# Tuning a minibinder against an F5/8 type C domain

The starting design was an 84-residue minibinder that lay strand to strand against its target, an F5/8 type C domain-containing protein from the Terrabacteria group. All structures and outcomes here were computed, and binding was never measured.

Target: MATSNPTSCDVPANLLDGSLTTRWSTGAAMANGQYFVVDMQSAKTFRRIVMDSTNAAGDYARGYQVFVSSDGTNWGTAVASGTGSTPVITVDFSSQSARYVKVVQTGTASSWWSINEFNVYQ

Starting binder: YRVLGFSFPRGGRVAFLVRDPNGSLGLFVAPIASRRNPELRRRLRELARRFRARPRRRPPLAAASPEEREIVDAAAREFLARLQ

Modelled complex:
């Protein structure tokens, strides 16, 4: 977990290392219902996530919902939702204590959905 | 879940691109850790080393070999069981 201001649980740049793994990508046009789940190994306290698609600048989520879970099966209602318009999407929400984060992509676009880096901040 | 592809992010993690039973595409990122199945952990770590040694020009989402498929399918079952 990398540190920043404030405390964060960092998924490093190049989440999918190398040529194939310099980014996470669905390999398919952006569609409602695609999702990304990170198991942070233990509960973390956080109130911000950042989805960074800078190395694939058109592939940012056009819409999103953020969910958290302590067990990976019970997700409750979204803690945040919104639209994206730039390659770096910062989402703020009320403080959560959870092990898992899910982001559901809710938009539609001809671009793939890709993420180069995903960060979680306290 | 059907595993469509995999990769190995830095920091001892594995990522699975899957199609779930509802037909949706998902990416899961999880640590390579299993106290219940140390052989799976060893095989998955070995696969991660081989994956990192591959030439950069390989196509995205290349089909896994039968051995690789067996390993990643077992990992998906273990690491994603609680998400079902």
């Amino acid at each position: 977990m990398a540190t920043s201001n404030p405390t964060s649980c960092d998924v490093p740049a190049n989440l999918l290392d190398g040529s194939l793994t310099t980014r996470w990508s669905t390999g398919a046009a952006m569609a409602n219902g695609q999702y990304f789940v990170v198991d942070m190994q233990s509960a973390k306290t956080f109130r911000r996530i950042v989805m960074d698609s800078t190395n694939a600048a058109g592939d940012y989520a056009r819409g999103y919902q953020v969910f958290v879970s302590s067990d990976g099966t019970n997700w409750g209602t979204a803690v945040a939702s919104g639209t994206g318009s730039t390659p770096v999407i910062t989402v703020d929400f009320s403080s959560q204590s959870a092990r898992y984060v899910k982001v559901v992509q809710t938009g539609t676009a001809s671009s793939w959905w890709s993420i180069n880096e995903f960060n979680v901040y306290q | 879940y059907r595993v469509l592809g995999f990769s190995f992010p830095r920091g001892g993690r594995v990522a699975f691109l899957v199609r779930d039973p509802n037909g949706s595409l998902g990416l899961f990122v999880a640590p390579i850790a299993s106290r219940r199945n140390p052989e799976l952990r060893r095989r998955l770590r070995e696969l991660a080393r081989r994956f990192r040694a591959r030439p950069r020009r390989r196509p995205p989402l290349a089909a896994a070999s039968p051995e690789e498929r067996e390993i990643v399918d077992a990992a998906a079952r273990e690491f994603l069981a609680r998400l079902q």

In the binder's third strand, L25, L27 and V29 made backbone hydrogen bonds with target Y35, V37 and D39. Binder L27 and F28 added hydrophobic packing, while L83, on the second helix, rested against target G72 and Y100. Each variant was built on the best design so far, the incumbent, and compared with it.

## 1. R10Y + R58Y + R82V

Of these three binder arginines, only R82 was well engaged, hydrogen-bonding to target Y100 near the like-charged R99. Replacing them was expected to reduce affinity sharply. No reliable pose emerged, leaving the cause unclear.

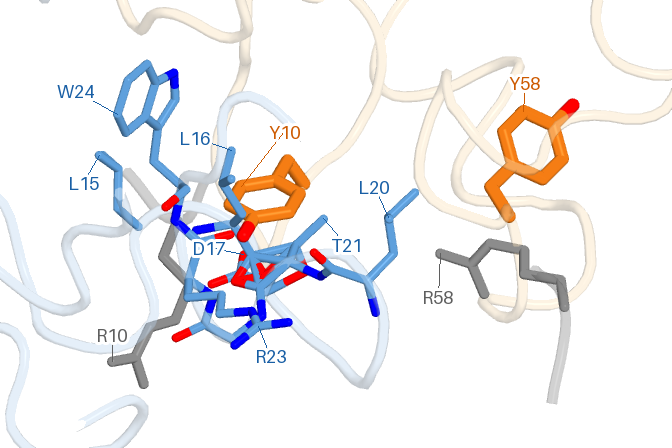
R10Y and R58Y overlaid on the incumbent's pose near target D17 and R23, with old side chains gray, new ones orange and target residues blue. The close-ups each come from a single predicted structure, whose polar contacts are dashed; the text counts only contacts that most of the models share.

## 2. R10P + D20S + F28L + P31A

Binder D20 and F28 both contacted target Y35, P31 met target D39 and Q41, and R10 grazed target N14. The prediction was reduced affinity. Binder S20 kept a hydrogen bond, but packing on target Y35 and D39 thinned, suggesting that the smaller side chains covered too little.

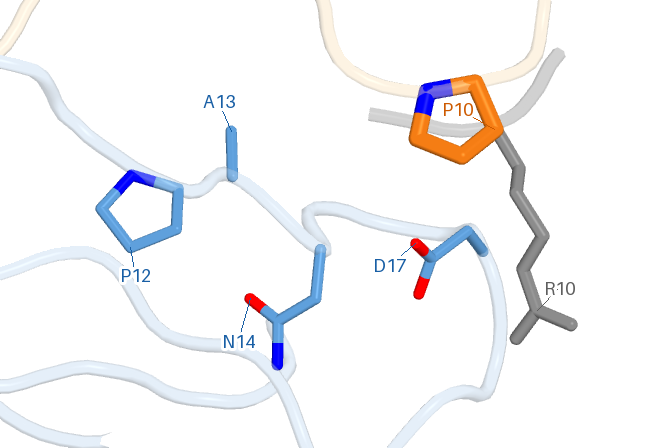
R10P beside target P12, A13, N14 and D17.

## 3. S7Q + V18W + V29L

Binder V29 sat in the paired strand against target F36, whereas S7 and V18 had no lasting contacts. Expected affinity fell steeply, and the complex could not be modelled confidently. Extra bulk may have disturbed the pairing or the binder's fold.

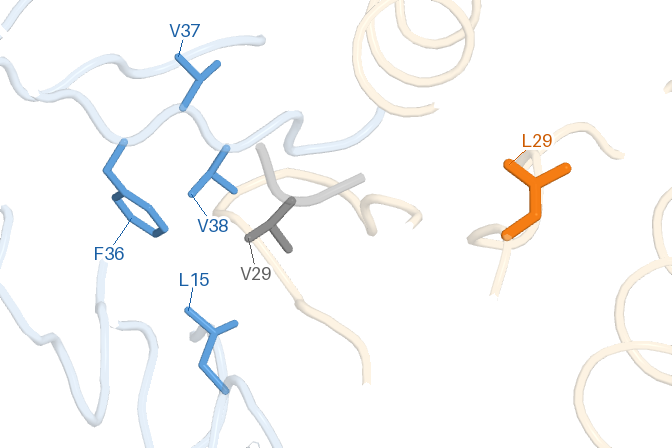
V29L overlaid on the incumbent's pose near target L15, F36, V37 and V38.

## 4. G11R + R13Y + F28Y + L83F

Binder F28 lay against target Y35 and V37, and L83 against target G72 and Y100; the other two sites were unengaged. This variant was expected to enhance affinity and became the incumbent.

Binder Y28 kept its packing and added a hydrogen bond to target Y35, while F83 also reached target V37. The added hydroxyl and broader ring plausibly helped, though neither was tested alone.

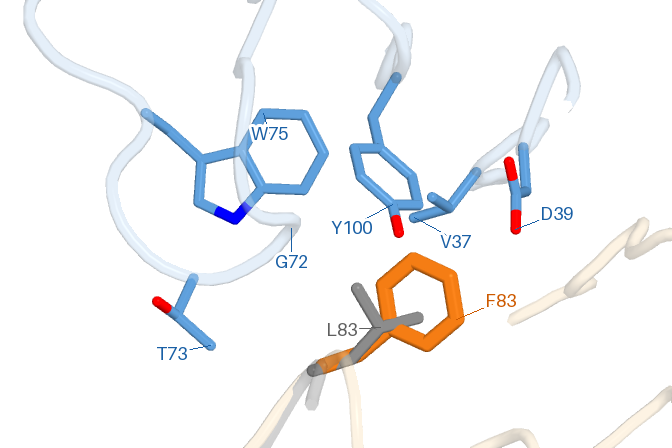
L83F among target V37, G72, W75 and Y100.

## 5. R10L + L17V + Y28E + P31V

Binder Y28 covered target Y35 and V37, P31 met target D39 and Q41, and R10 and L17 made glancing contacts. A large reduction in affinity was predicted, with no dependable pose. Glutamate was probably a poor substitute for a ring on this largely nonpolar patch.

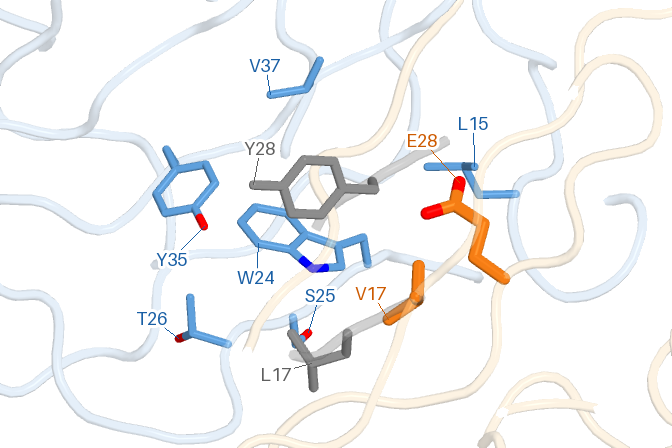
Y28E and L17V overlaid on the incumbent's pose near target W24, T26, Y35 and V37.

## 6. D20E + L25F + F83D

Binder D20 and L25 hydrogen-bonded to target Y35, and F83 nestled against target V37, G72 and Y100. The replacements were expected to reduce affinity greatly. The binder's placement became uncertain, perhaps because burying aspartate at position 83 would strip water from a charge.

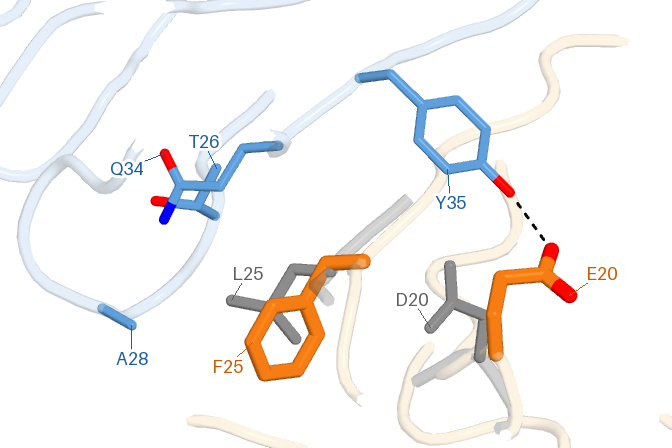
L25F and D20E near target T26, A28, Q34 and Y35.

## 7. P9S + L25R + A30T

Binder L25 leaned on target T26, while P9 brushed the target's short helix and A30 its D39. With affinity expected to be enhanced, all three replacements were carried forward.

Binder R25 preserved the strand pairing, hydrogen-bonded to the backbone of target T26 and reached A28. Arginine's long stem and polar tip seemed to suit this loop. The pose also shifted, bringing binder F83 against target W75.

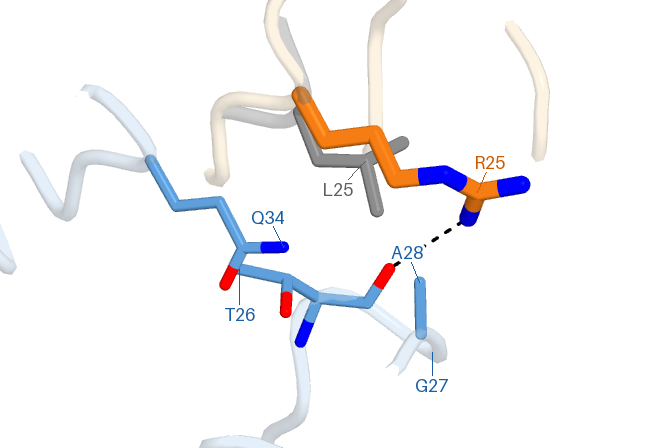
L25R beside target T26, G27, A28 and Q34.

## 8. R25K + P31R + F83S

Binder R25 held the target's T26 loop, P31 met target D39 and Q41, and F83 covered target V37, G72, W75 and Y100. Predicted affinity dropped sharply. Binder K25 lost the loop hydrogen bond and S83 only skimmed its patch, so two anchors probably weakened together.

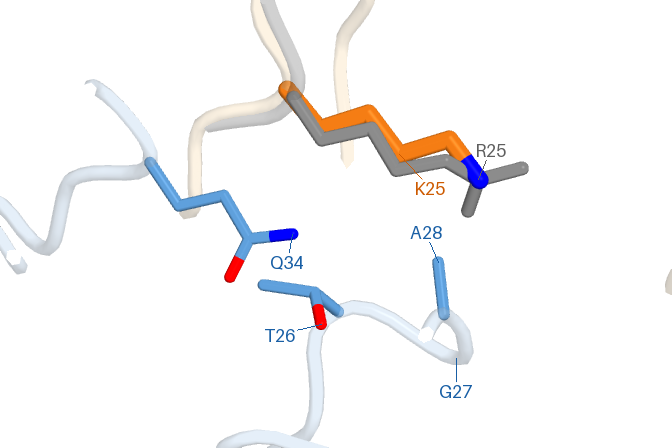
R25K near target T26 and A28.

## 9. R10N + D20N + L27D + F83L

Binder R10 formed a salt bridge with target D17, D20 bonded to target Y35, and L27 and F83 touched target W24 and W75, respectively. This set was expected to reduce affinity severely. Although binder N10 gained hydrogen bonds to target T21, D27 put a charge against target W24 and F36, and L83 lost target V37 and W75. Both changes were likely costly.

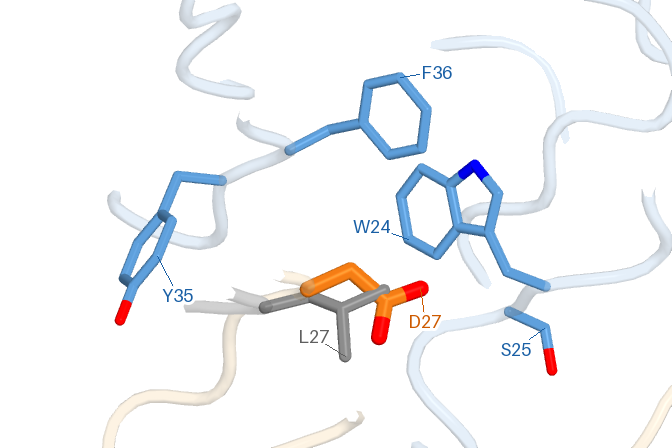
L27D against target W24 and F36.

## 10. F8I + S9N + R25K + F83L

Binder F8 and S9 had no steady partners, while R25 reached target A28 and F83 reached target W75. Much lower affinity was predicted. Both contacts disappeared, although binder K25 still bonded to the backbone of target T26. Reduced packing may have been responsible.

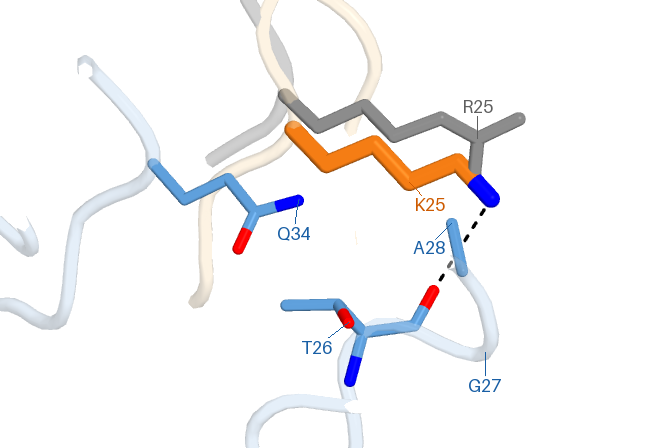
R25K alongside target T26, G27, A28 and Q34.

## 11. R35I + R58Q + P59Q

Among these binder residues, only R58 engaged the target, through the backbone of its R23. The trio was expected to enhance affinity, making this the new incumbent.

Binder Q58 bonded to the backbone of target S25 instead. Elsewhere, target D39 gained a hydrogen bond from binder T30, packing from F79 and a salt bridge from R82, which left target Y100. The benefit may therefore have been indirect.

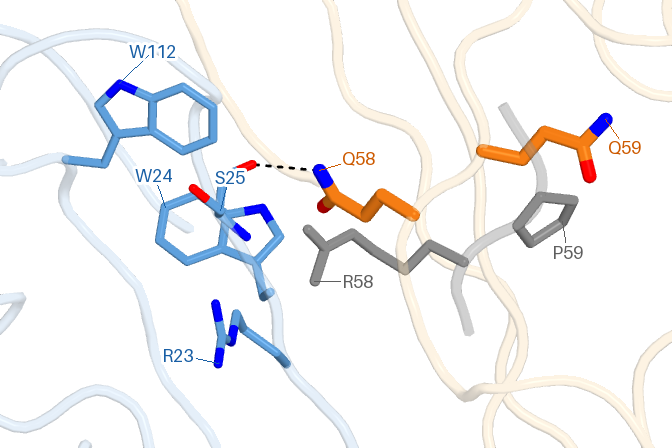
R58Q and P59Q near target R23, W24, S25 and W112.

## 12. R11K + F83Y + Q84I

Binder R11 rested on target D17, F83 occupied its hydrophobic patch, and Q84 grazed target T73. Affinity was expected to decline. Binder K11 gained a salt bridge, and Y83 hydrogen-bonded to target Y100 but left V37 and W75. Its hydroxyl may have drawn the ring toward more polar surroundings.

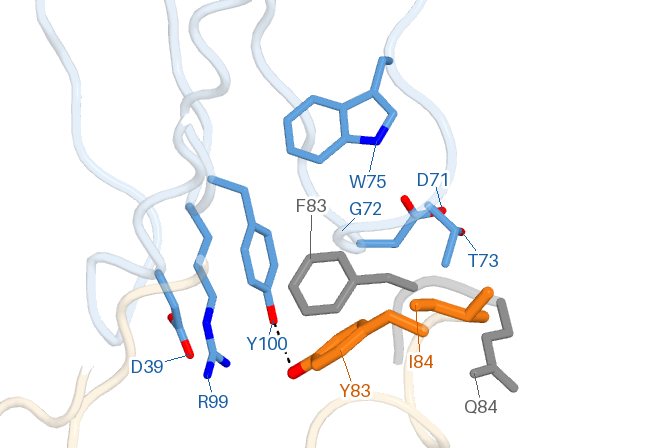
F83Y and Q84I near target G72, T73, W75 and Y100.

## 13. D20V + L27Y + Y28I + R56T

Binder D20 and Y28 both hydrogen-bonded to target Y35, L27 lay on target W24 and F36, and R56 touched target T22. The variant was expected to reduce affinity markedly. Packing along the strand survived, but both side-chain bonds to target Y35 vanished, a plausible part of the cost.

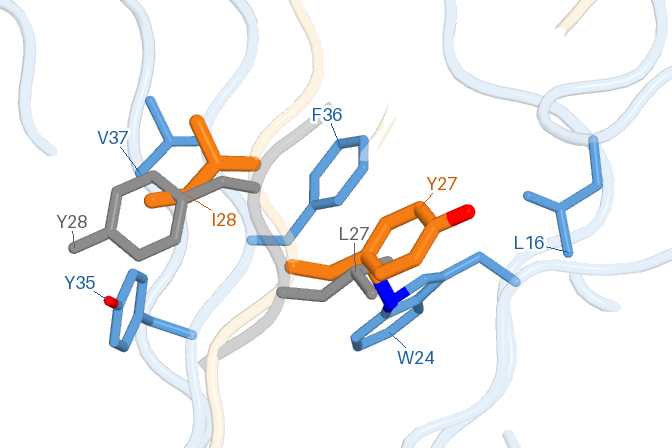
L27Y and Y28I against target W24, Y35, F36 and V37.

## 14. G26I + Q58W + R82Y + F83S

Binder G26 brushed target Y35, Q58 bonded to target S25, R82 paired with target D39, and F83 anchored the helix. Modelling pointed to greatly reduced affinity and gave no trustworthy pose. Crowding in the strand or loss of the helix contacts could have contributed.

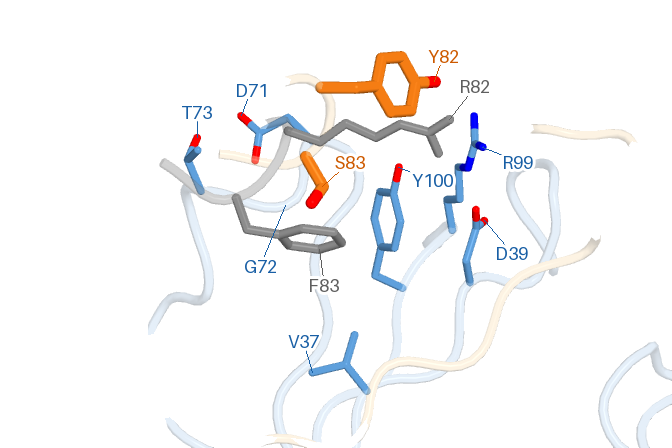
F83S and R82Y overlaid on the incumbent's pose near target V37, D39, R99 and Y100.

## 15. D20V + R25N + T30K

These binder residues hydrogen-bonded to target Y35, T26 and D39, respectively. Replacing them was expected to reduce affinity substantially. Binder V20 scarcely reached target Y35, and N25 lost target A28. Binder K30 formed a salt bridge with target D39, but R82 lost its own, and repulsion from target R99 may have offset any gain.

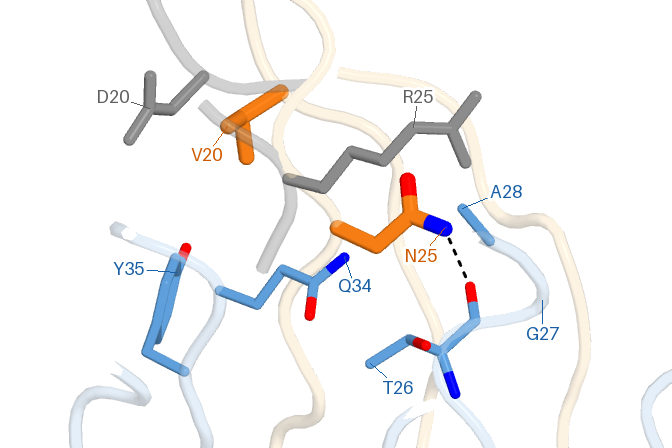
R25N and D20V near target T26, A28 and Y35.

## 16. S9W + Y28W + Q58H + F83L

Binder S9, Y28 and Q58 hydrogen-bonded to target L16, Y35 and S25, respectively, while F83 filled its patch. Reduced affinity was the predicted result. Those three bonds disappeared, and binder L83 packed only against target T73. New contacts from binder W9 to target D17, T22 and W24 apparently did not compensate.

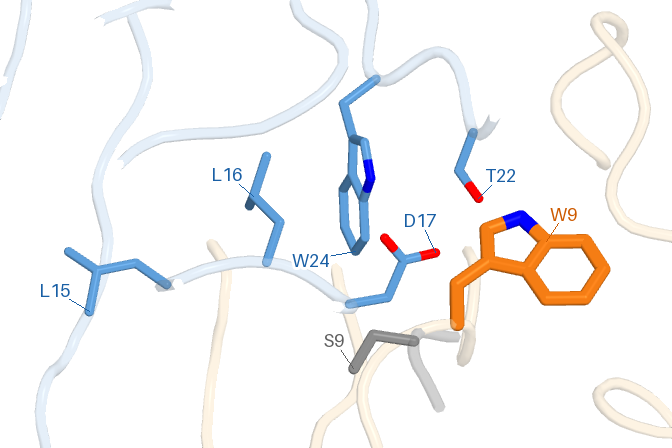
S9W among target L16, D17, T22 and W24.

## 17. S9K + R11L + Y28K + F83M

Binder S9 and R11 contacted target L16 and D17, while Y28 and F83 shared target V37. These replacements were expected to reduce affinity strongly. Binder K28 kept only its packing on target Y35, and M83 lost target W75 and Y100. Flexible chains seemed to be poor stand-ins for flat rings.

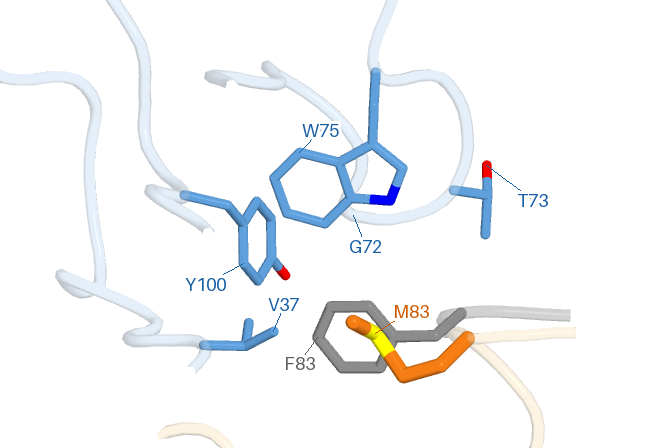
F83M near target V37, G72, W75 and Y100.

## What this target wants

The best design was variant 11, which also carried the replacements from variants 4 and 7. Together they were expected to enhance affinity greatly over the start.

Final binder: YRVLGFSFSRRGYVAFLVRDPNGSRGLYVTPIASIRNPELRRRLRELARRFRARPRRQQPLAAASPEEREIVDAAAREFLARFQ

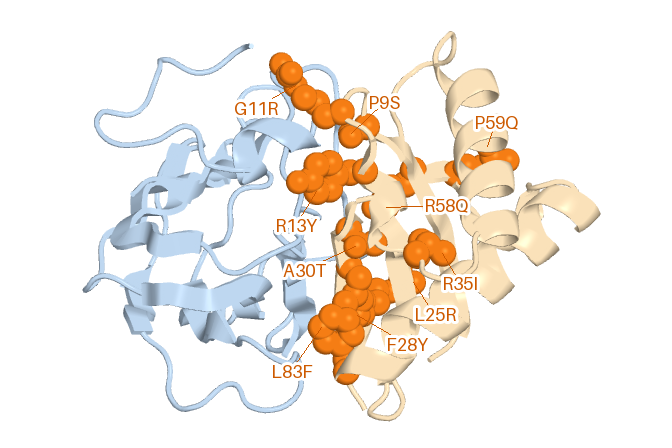
The final complex, with the target pale blue, the binder pale orange and side chains changed from the start as orange spheres.

Because replacements always came in groups, preferences at single positions remain inferences. The predictions favored a binder strand paired with target Y35, V37 and D39, with hydrophobic binder L27 and V29 against target F36. Around it, they favored binder D20 and Y28 hydrogen-bonding to target Y35, a long R25 reaching the target's T26 loop, and binder T30 and R82 as polar partners for target D39. At binder position 83, only phenylalanine covered target V37, W75 and Y100 together.

The predictions disfavored charges on the hydrophobic patches, smaller side chains at binder positions 28 and 83, and new contacts bought at the expense of these anchors.